The binder covered a largely helical face of an AMP-binding protein from Adlercreutzia mucosicola, along with neighbouring strands and loops, where aromatic and aliphatic side chains lay among charged ones. All structures and effects described here were computed, with each design judged at its predicted interface, and nothing was measured.

Target sequence: MSVYNQVSFYGQGSDMTASRFLKEVSRECREHPDRVAYFTSRGGVSDFLTYGELDRWSDGLAAFLRREAPEGKPVVVYGHKSPLMLVSFFAAVKAGLPYAPIDIAYPADRVADILEQIGRPLVISLSDDPLVADAYLAERVLGKDEVHAACM

Starting minibinder, 81 residues: SKLKKLKKEAKKELKKKMKKVNGNQEDIDAIDEVFSDDDEDEDEDEFYKKWILFVLLLANAPRLPKYVSVKWYKDFLFGKN

Predicted structure:
């Protein structure tokens, strides 16, 4: 007997429908842990993420986000076609937090407008270059090394 | 399979959510394109990537008109480097 509302949409974070689909994806990740979930190649350097890594690393990052992310606003994920971006999206969903992807191709004034609209979010920056917005626009900016450490 | 049934349900819920938050027609059209009912021959990798896409879009549907498009997610998951 369920004590939860069967209509499924809460609007403040991970909703019931997304959580159900996430559970099914997680089960497939555990059944096929060595399968490649995401692949990218940049400047002759290949990088990939297995389903096992996606599941484990997003669990670790989700725990970090539950402790450290500001309440009531999206986590910003800044980058371009990075495996850790996918991990970050899953981590936000697992943590029940909204998230806002921002591509490095966005002009700096658009990035600034988004950060101002959100109101000083935590930013996961997965670009080789620094975030193209003034530091005061973010509560905190996490780089690749910090994100990797949180996944562990 | 269970995943095929969930895929059909997910498409329906995603379109409902997009209409509720005034998603633009380009995003609704992109949902139909990616999640065509004709994709019985998709390979296993493409199938799982579409699942990932469902999770990401459903979790973030209220923000699609403001920050990113369905097309951006397609390029992120399926596009070339």
């Amino acid at each position: 007997m369920s004590v939860y509302n069967q209509v499924s949409f809460y609007g403040q974070g991970s909703d019931m429908t997304a959580s159900r689909f996430l559970k099914e994806v997680s089960r497939e990740c555990r059944e096929h842990p060595d399968r490649v979930a995401y692949f990218t190649s940049r400047g002759g350097v290949s990088d990939f993420l297995t389903y096992g890594e996606l599941d484990r690393w997003s669990d670790g990052l989700a725990a970090f986000l539950r402790r450290e992310a500001p309440e009531g606003k999206p986590v910003v994920v800044y980058g371009h076609k990075s495996p850790l971006m996918l991990v970050s999206f899953f981590a936000a969903v697992k943590a029940g937090l909204p998230y806002a992807p921002i591509d490095i191709a966005y002009p700096a004034d658009r990035v600034a407008d988004i950060l101002e609209q959100i109101g000083r979010p935590l930013v996961i920056s997965l670009s080789d270059d620094p975030l193209v917005a003034d530091a005061y626009l973010a509560e905190r900016v996490l780089g690749k090394d910090e994100v990797h450490a949180a996944c562990m | 399979s269970k995943l095929k049934k969930l895929k059909k349900e997910a498409k329906k819920e995603l379109k409902k959510k997009m209409k509720k938050v005034n998603g633009n027609q380009e995003d609704i059209d992109a949902i139909d394109e990616v999640f065509s009912d004709d994709d019985e021959d998709e390979d296993e990798d493409e199938f799982y990537k579409k699942w990932i896409l469902f999770v990401l879009l459903l979790a973030n549907a209220p923000r699609l008109p403001k920050y990113v498009s369905v097309k951006w997610y397609k390029d992120f998951l399926f596009g070339k480097n």

Each round mutated the running best, and only predicted improvements were carried forward.

Round 1 tried Y48V+W51Y in binder helix 3. Tyr48 had hydrogen-bonded to target Glu28 and Arg35, while Trp51 lay against target Phe21 and Val25. With this pair, predicted binding came out about equal to the starting design. The binder shifted, Val48 touched only target Tyr51, and the new tyrosine kept Phe21. Binder Ile52 picked up Val25, perhaps offsetting the losses.

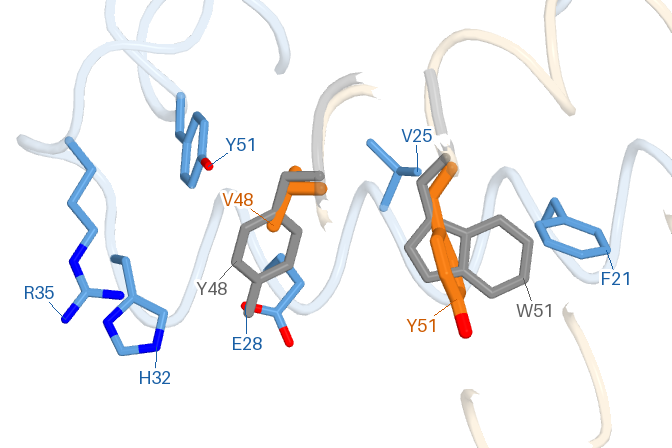
Y48V+W51Y (old side chains gray, new ones orange) with target Phe21, Val25, Glu28, His32, Arg35 and Tyr51 in blue. In every panel, a dashed line is a polar contact in that particular model; a bond that most other predictions lack is treated as absent in the text.

Round 2 was E13I+Y73F. Glu13 in binder helix 1 had no steady partner, and Tyr73 in helix 4 hydrogen-bonded to target Tyr99. Basically, the pair left modelled binding where it was. Ile13 reached target Thr17, and Phe73 nestled among target Phe89, Tyr99 and Pro101, so nonpolar contact may have made up for the missing hydroxyl.

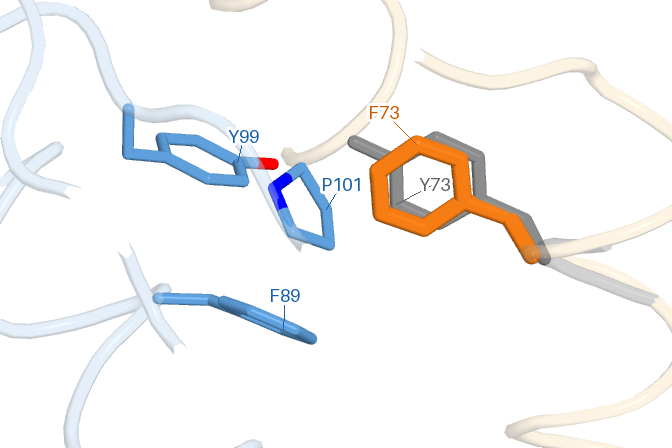
Y73F beside target Phe89, Tyr99 and Pro101.

Round 3 changed the binder's tail with K80Q+N81R. Lys80 had grazed target Lys81, and Asn81 had hydrogen-bonded to target Thr40 and Ser41. Predicted effect on the binder's hold: neither tighter nor looser. Arg81 bonded through its backbone to target His80 instead, and binder Leu53 and Leu57 met target Phe90, apparently an even trade.

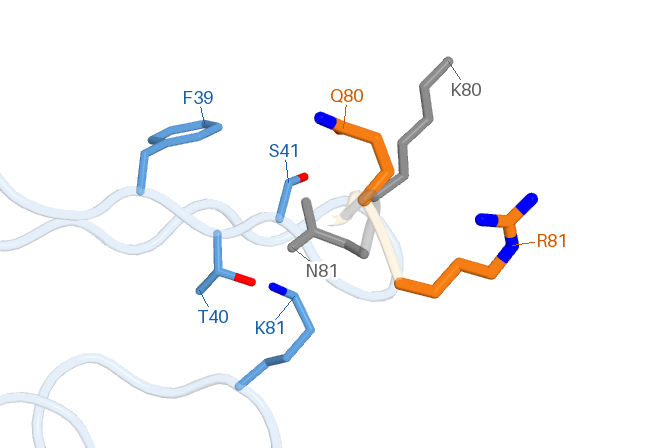
K80Q+N81R near target Phe39, Thr40, Ser41 and Lys81.

Round 4, E13Q+Y73F, returned to the binder's unpartnered Glu13 and to Tyr73, which bonded to target Tyr99. Computed binding came out level with the running best. Gln13 hydrogen-bonded to target Thr17, and Phe73 sat as in round 2. Neither a polar nor a greasy contact with Thr17 seemed to count for much.

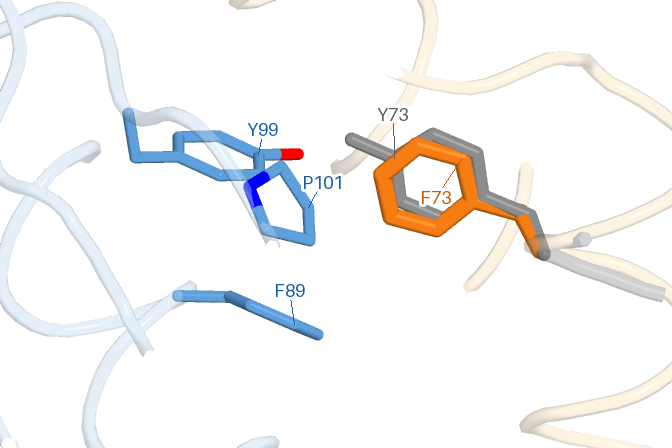
Y73F with target Phe89, Tyr99 and Pro101 around it.

Round 5 put P62K+R63Q into helix 3, where Pro62 had no lasting target contact and Arg63 leaned on target Pro98. Basically, this pushed predicted binding upward, and both mutations were kept. Lys62 stayed unpartnered and Gln63 still touched Pro98, while binder Tyr73 exchanged its bond to target Tyr99 for contact with Pro101. These small differences did not really explain the gain.

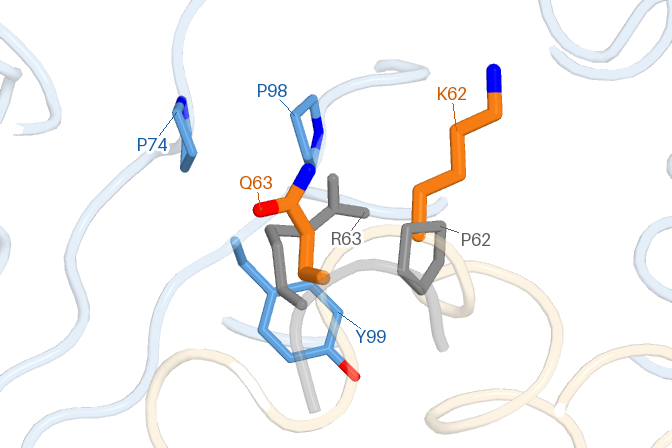
P62K+R63Q near target Pro74, Pro98 and Tyr99.

In round 6 the change was K2Y+K66L. Lys2 in helix 1 had sat near the similarly charged target Arg27, and Lys66 in helix 3 had no stable partner. Effect on the modelled hold: looser. Tyr2 met target Glu24, Leu66 found no partner, and binder Tyr73 reverted to its earlier contacts. Binder Trp72 lost its hydrogen bond to target Asp103, a possible indirect cost.

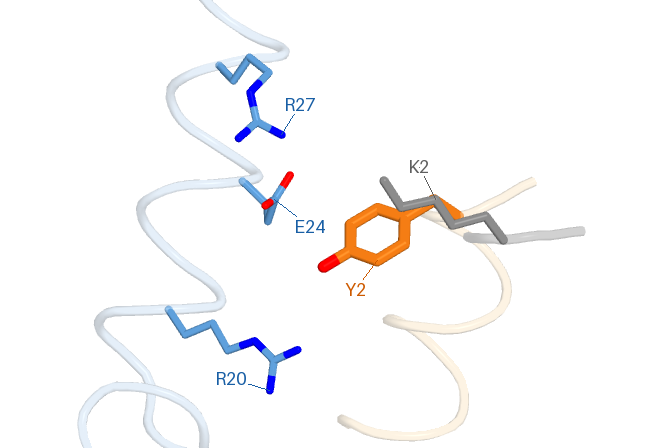
K2Y beside target Arg20, Glu24 and Arg27.

Round 7, K2Q+L56F, altered that same Lys2 and also Leu56 in helix 3, which touched target Phe89 and Phe90 and made a backbone bond to Tyr99. With these, expected binding roughly matched the running best. Gln2 had no steady contact, and Phe56 lay against target Phe21, Leu22, Phe90 and Val93. The binder shifted, probably to fit the ring, gaining contacts along helix 1 but losing salt bridges to target Arg20 and Arg35.

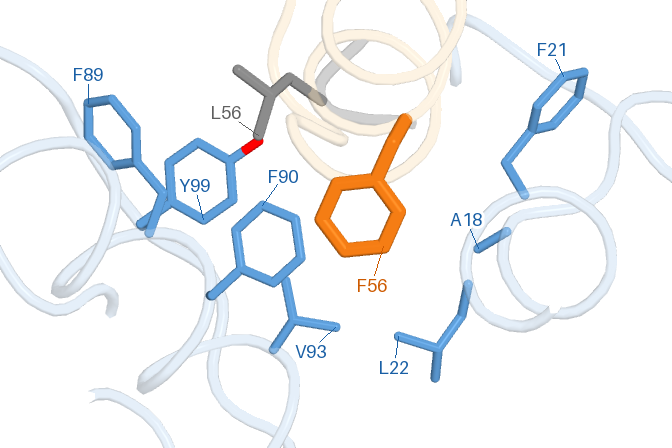
L56F among target Ala18, Phe21, Leu22, Phe89, Phe90, Val93 and Tyr99.

Round 8 tested Y67E alone. At the end of helix 3, Tyr67 had covered target Ala100, Pro101, Ile114 and Ile118. Basically, the mutation pushed computed binding downward. Glu67 touched target Tyr106 and formed a salt bridge with Arg110, but the binder moved and lost hydrogen bonds to target Tyr99 and Asp103. A carboxylate was presumably a poor substitute for a ring on that hydrophobic patch.

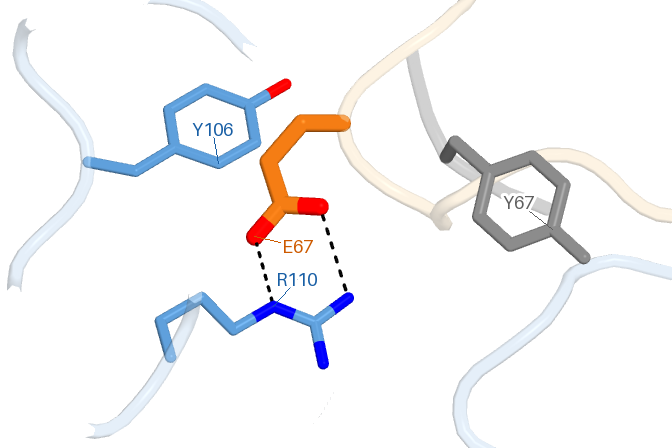
Y67E near target Tyr106 and Arg110, with the old binder laid onto the new pose.

Round 9 made E9H in helix 1, where Glu9 formed a salt bridge with target Arg20. Effect on the predicted grip: about none. His9 found no steady partner, suggesting that the bridge was worth little, as is common for ion pairs exposed to water.

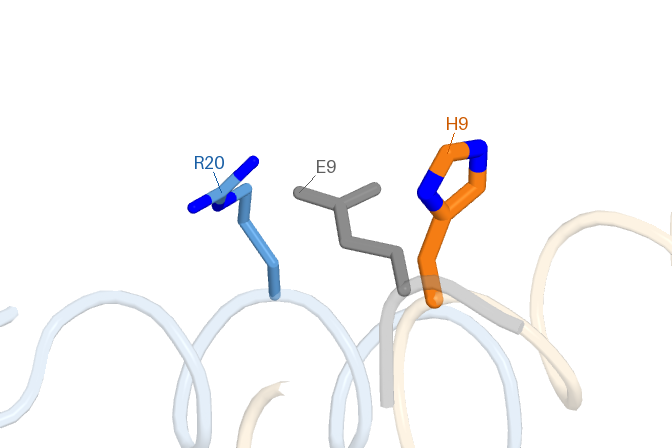
E9H opposite target Arg20.

Round 10 combined L56R+F76Y. Leu56 had rested on target Phe89 and Phe90, and Phe76 in helix 4 sat among target Tyr38, Lys81, Met85, Leu86 and Phe89. With both mutations, predicted binding came out far weaker than for the running best. The binder could not be placed reliably, so its new contacts were unknown. Burying arginine's charge against aromatic rings was a plausible cause, though the pair alone could not establish that.

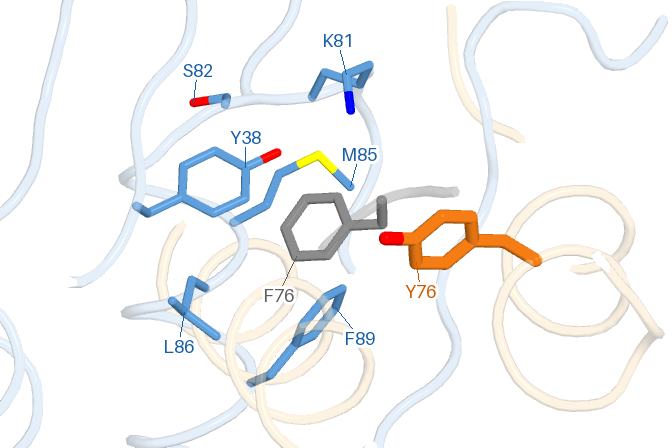
F76Y laid onto the earlier design's pose, with target Tyr38, Lys81, Ser82, Met85, Leu86 and Phe89.

Round 11 was W51I, replacing the helix 3 tryptophan that lay across target Phe21, Glu24 and Val25. Basically, it moved modelled binding upward and joined the running best. Ile51 only brushed Phe21 and Val25, while binder Tyr73 and Asn81 regained hydrogen bonds to target Tyr99 and Thr40. Less bulk may have let the binder settle better, since the local contacts offered no explanation.

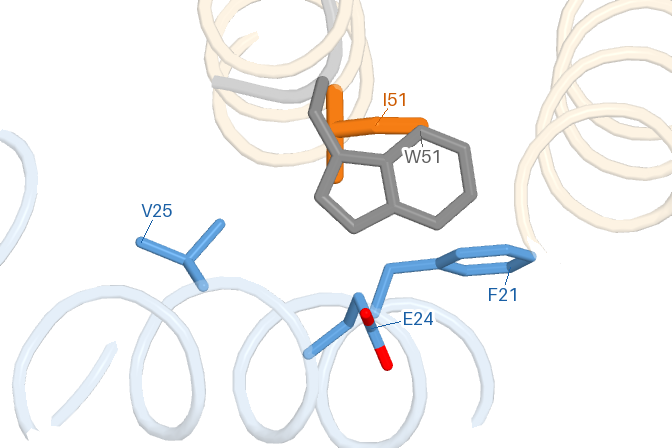
W51I facing target Phe21, Glu24 and Val25.

Round 12 brought L3Q+Y67L+F76Y. Leu3 in helix 1 had touched target Glu24, Tyr67 the patch around target Ile114, and Phe76 the pocket by target Leu86. The computed hold was neither tighter nor looser. Gln3 lost contact and Leu67 no longer reached target Ile118, but Tyr76 added hydrogen bonds to the target backbone at Ser82 and Leu86. Tyrosine apparently fitted, casting more suspicion on L56R in round 10.

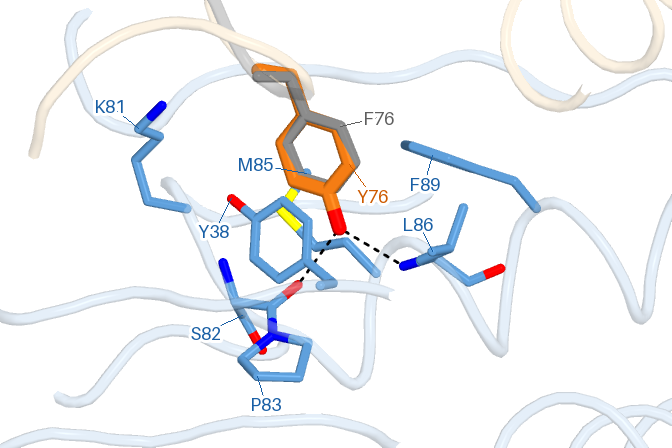
F76Y amid target Tyr38, Lys81, Ser82, Pro83, Met85, Leu86 and Phe89.

Round 13 tried Y48F+L64I in helix 3. Tyr48 by then hydrogen-bonded to target Glu24 and touched Glu28, and Leu64 had no steady partner. Predicted binding came out about equal to the running best. Phe48 lay against target Val25, Glu28 and Tyr51, with Ile64 still unengaged, so the hydroxyl at 48 looked dispensable.

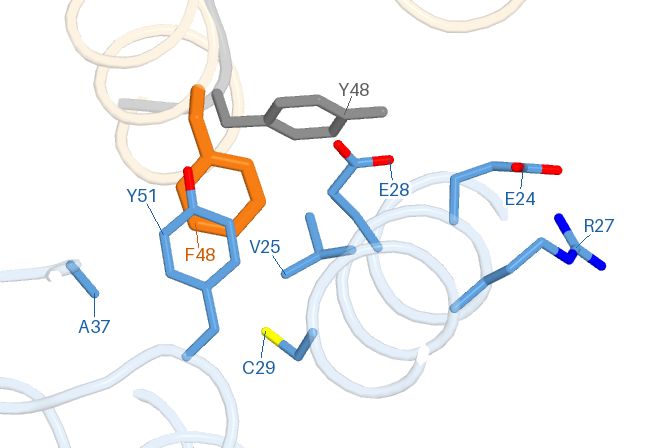
Y48F with nearby target residues including Glu24, Val25, Glu28 and Tyr51.

Round 14 was E44D+Y48V+Y73P. Glu44 in helix 3 had paired with target Arg35, Tyr48 with target Glu24, and Tyr73 with target Tyr99. Basically, the trio drove expected binding steeply downward. Asp44 lost the salt bridge, Val48 touched target Tyr51, Pro73 lost steady contact, and binder Tyr67 slipped off target Ile114. Y48V had been tolerated in round 1, and proline lacks the backbone NH that a helix uses, so Y73P was the likeliest culprit, though it was not isolated.

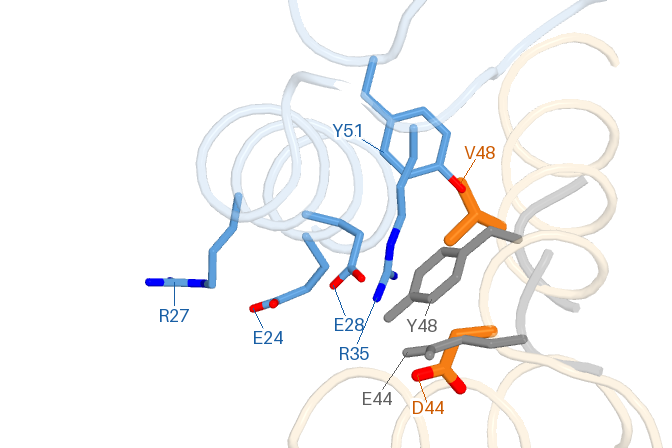
E44D+Y48V near target Glu24, Arg27, Glu28, Arg35 and Tyr51.

Round 15 introduced I52H+F54Y+L77Q. In helix 3, Ile52 had touched target Val25 and Phe90, and Phe54 target Phe21, while Leu77 in helix 4 met target Tyr38. Effect on the predicted hold: far looser. His52 instead touched target Ala37 and hydrogen-bonded to target Tyr51, Tyr54 and Gln77 kept the old partners, and binder Trp72 lost its bond to target Asp103. All three mutations added polarity at greasy contacts, probably making them costlier to bury.

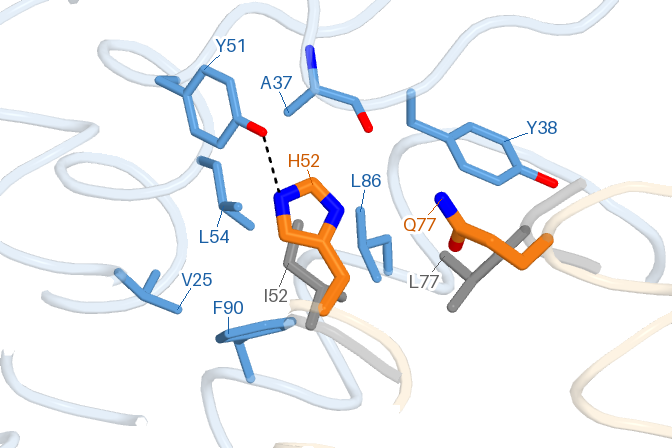
I52H+L77Q with target Val25, Ala37, Tyr38, Tyr51, Leu54, Leu86 and Phe90.

Round 16, F54L+L77F, again replaced Phe54 on target Phe21 and Leu77 on target Tyr38. With this pair, modelled binding came out stronger than for the running best, and both were carried forward. Leu54 kept Phe21, Phe77 moved onto target Leu86, and binder Lys2 and Leu3 gained contact with target Glu24 and Glu28. Staying hydrophobic while changing shape may have improved the fit, but neither mutation could be credited alone.

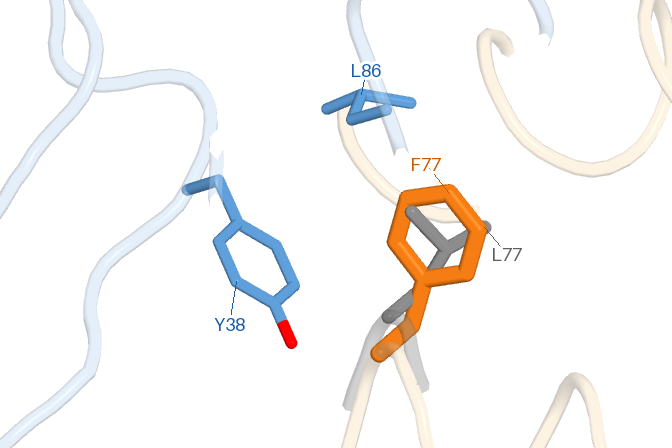
L77F beside target Tyr38 and Leu86.

Round 17 tested K2R, with binder Lys2 now forming a salt bridge to target Glu24. Basically, predicted binding did not budge. Arg2 kept the charge but had no lasting contact, another hint that peripheral ion pairs mattered little.

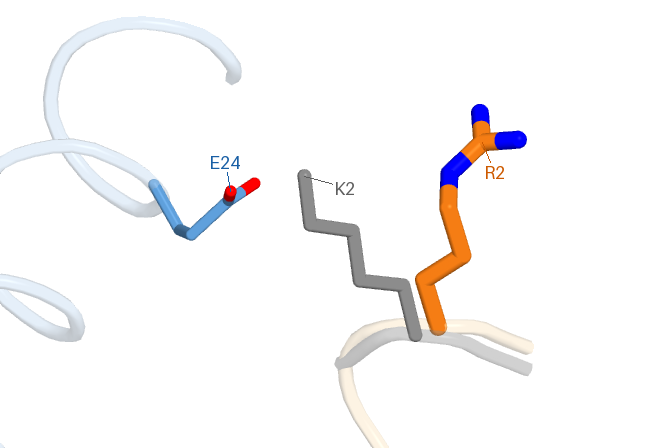
K2R near target Glu24.

In round 18 the change was F47I+Y48L+Y73F. Phe47 in helix 3 had no steady target contact, Tyr48 touched target Glu28, Arg35 and Tyr51, and Tyr73 bonded to target Tyr99. Effect on the computed hold: tighter, making this the running best. Ile47 stayed unpartnered, Leu48 kept Glu28 and Tyr51, and Phe73 lay among target Phe89, Tyr99 and Pro101. Helix 1 gained contact with target Thr17 and Phe21, while salt bridges to Glu24 and Arg35 disappeared. Earlier pairs containing Y73F had been neutral, so the gain may have required the helix 3 mutations or the updated background.

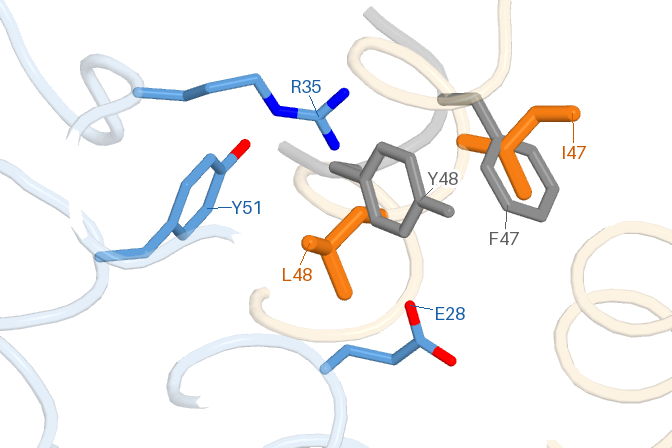
F47I+Y48L near target Glu28, Arg35 and Tyr51.

Round 19 tried L58A+A59G+F76N. In helix 3, Leu58 had covered target Thr17, Ala18 and Phe21, and Ala59 target Val93, while Phe76 filled the pocket by target Leu86. Predicted binding came out weaker than for the running best. Ala58 lost contact, Gly59 only skimmed Val93, and Asn76 kept target Tyr38 and Lys81 but let go of Met85, Leu86 and Phe89. Lost hydrophobic burial was the likely reason, perhaps compounded by glycine loosening the helix.

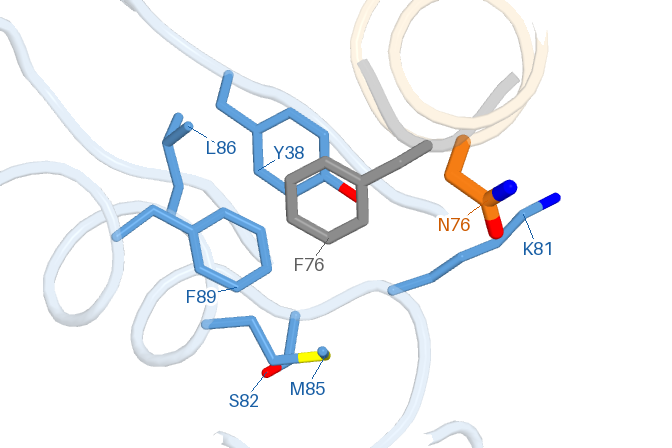
F76N among target Tyr38, Lys81, Ser82, Met85, Leu86 and Phe89.

The overall best was the round 18 design, carrying F47I+Y48L+W51I+F54L+P62K+R63Q+Y73F+L77F. It was predicted to bind far better than the start, with a confidently modelled interface.

Final sequence: SKLKKLKKEAKKELKKKMKKVNGNQEDIDAIDEVFSDDDEDEDEDEILKKIILLVLLLANAKQLPKYVSVKWFKDFFFGKN

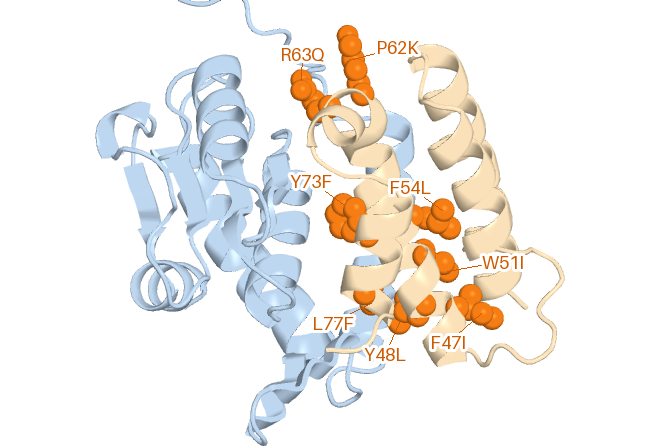
The final complex, with the target pale blue, the binder pale orange and side chains that differ from the start as orange spheres.

Overall, the predictions favored a continuous hydrophobic face on binder helices 3 and 4. Aliphatic side chains at binder positions 52, 55, 56, 58 and 59 covered the target surface formed by Phe21, Leu22, Val25, Phe89, Phe90 and Val93. Rings at binder positions 72, 73, 76 and 77 covered target Tyr38, Leu86, Phe89, Tyr99 and Pro101, with phenylalanine or tyrosine accepted at 76. Binder position 67 suited tyrosine, or leucine in one combination, against target Ala100 and Ile114. Bigger was not always better: isoleucine beat tryptophan at binder position 51, the only gain traced to a single mutation, and leucines at 48 and 54 belonged to improved combinations.

The predictions disfavored glutamate at binder position 67, along with combinations that put arginine at 56, proline at 73, more polar residues at 52, 54 and 77, or smaller ones at 58, 59 and 76. The hydrogen bond from binder Trp72 to target Asp103 vanished in several poorer designs and looked worth preserving. Salt bridges at the rim and the binder's tail were more forgiving, and new polar contacts did not appear to repay uncovering the target's hydrophobic patches.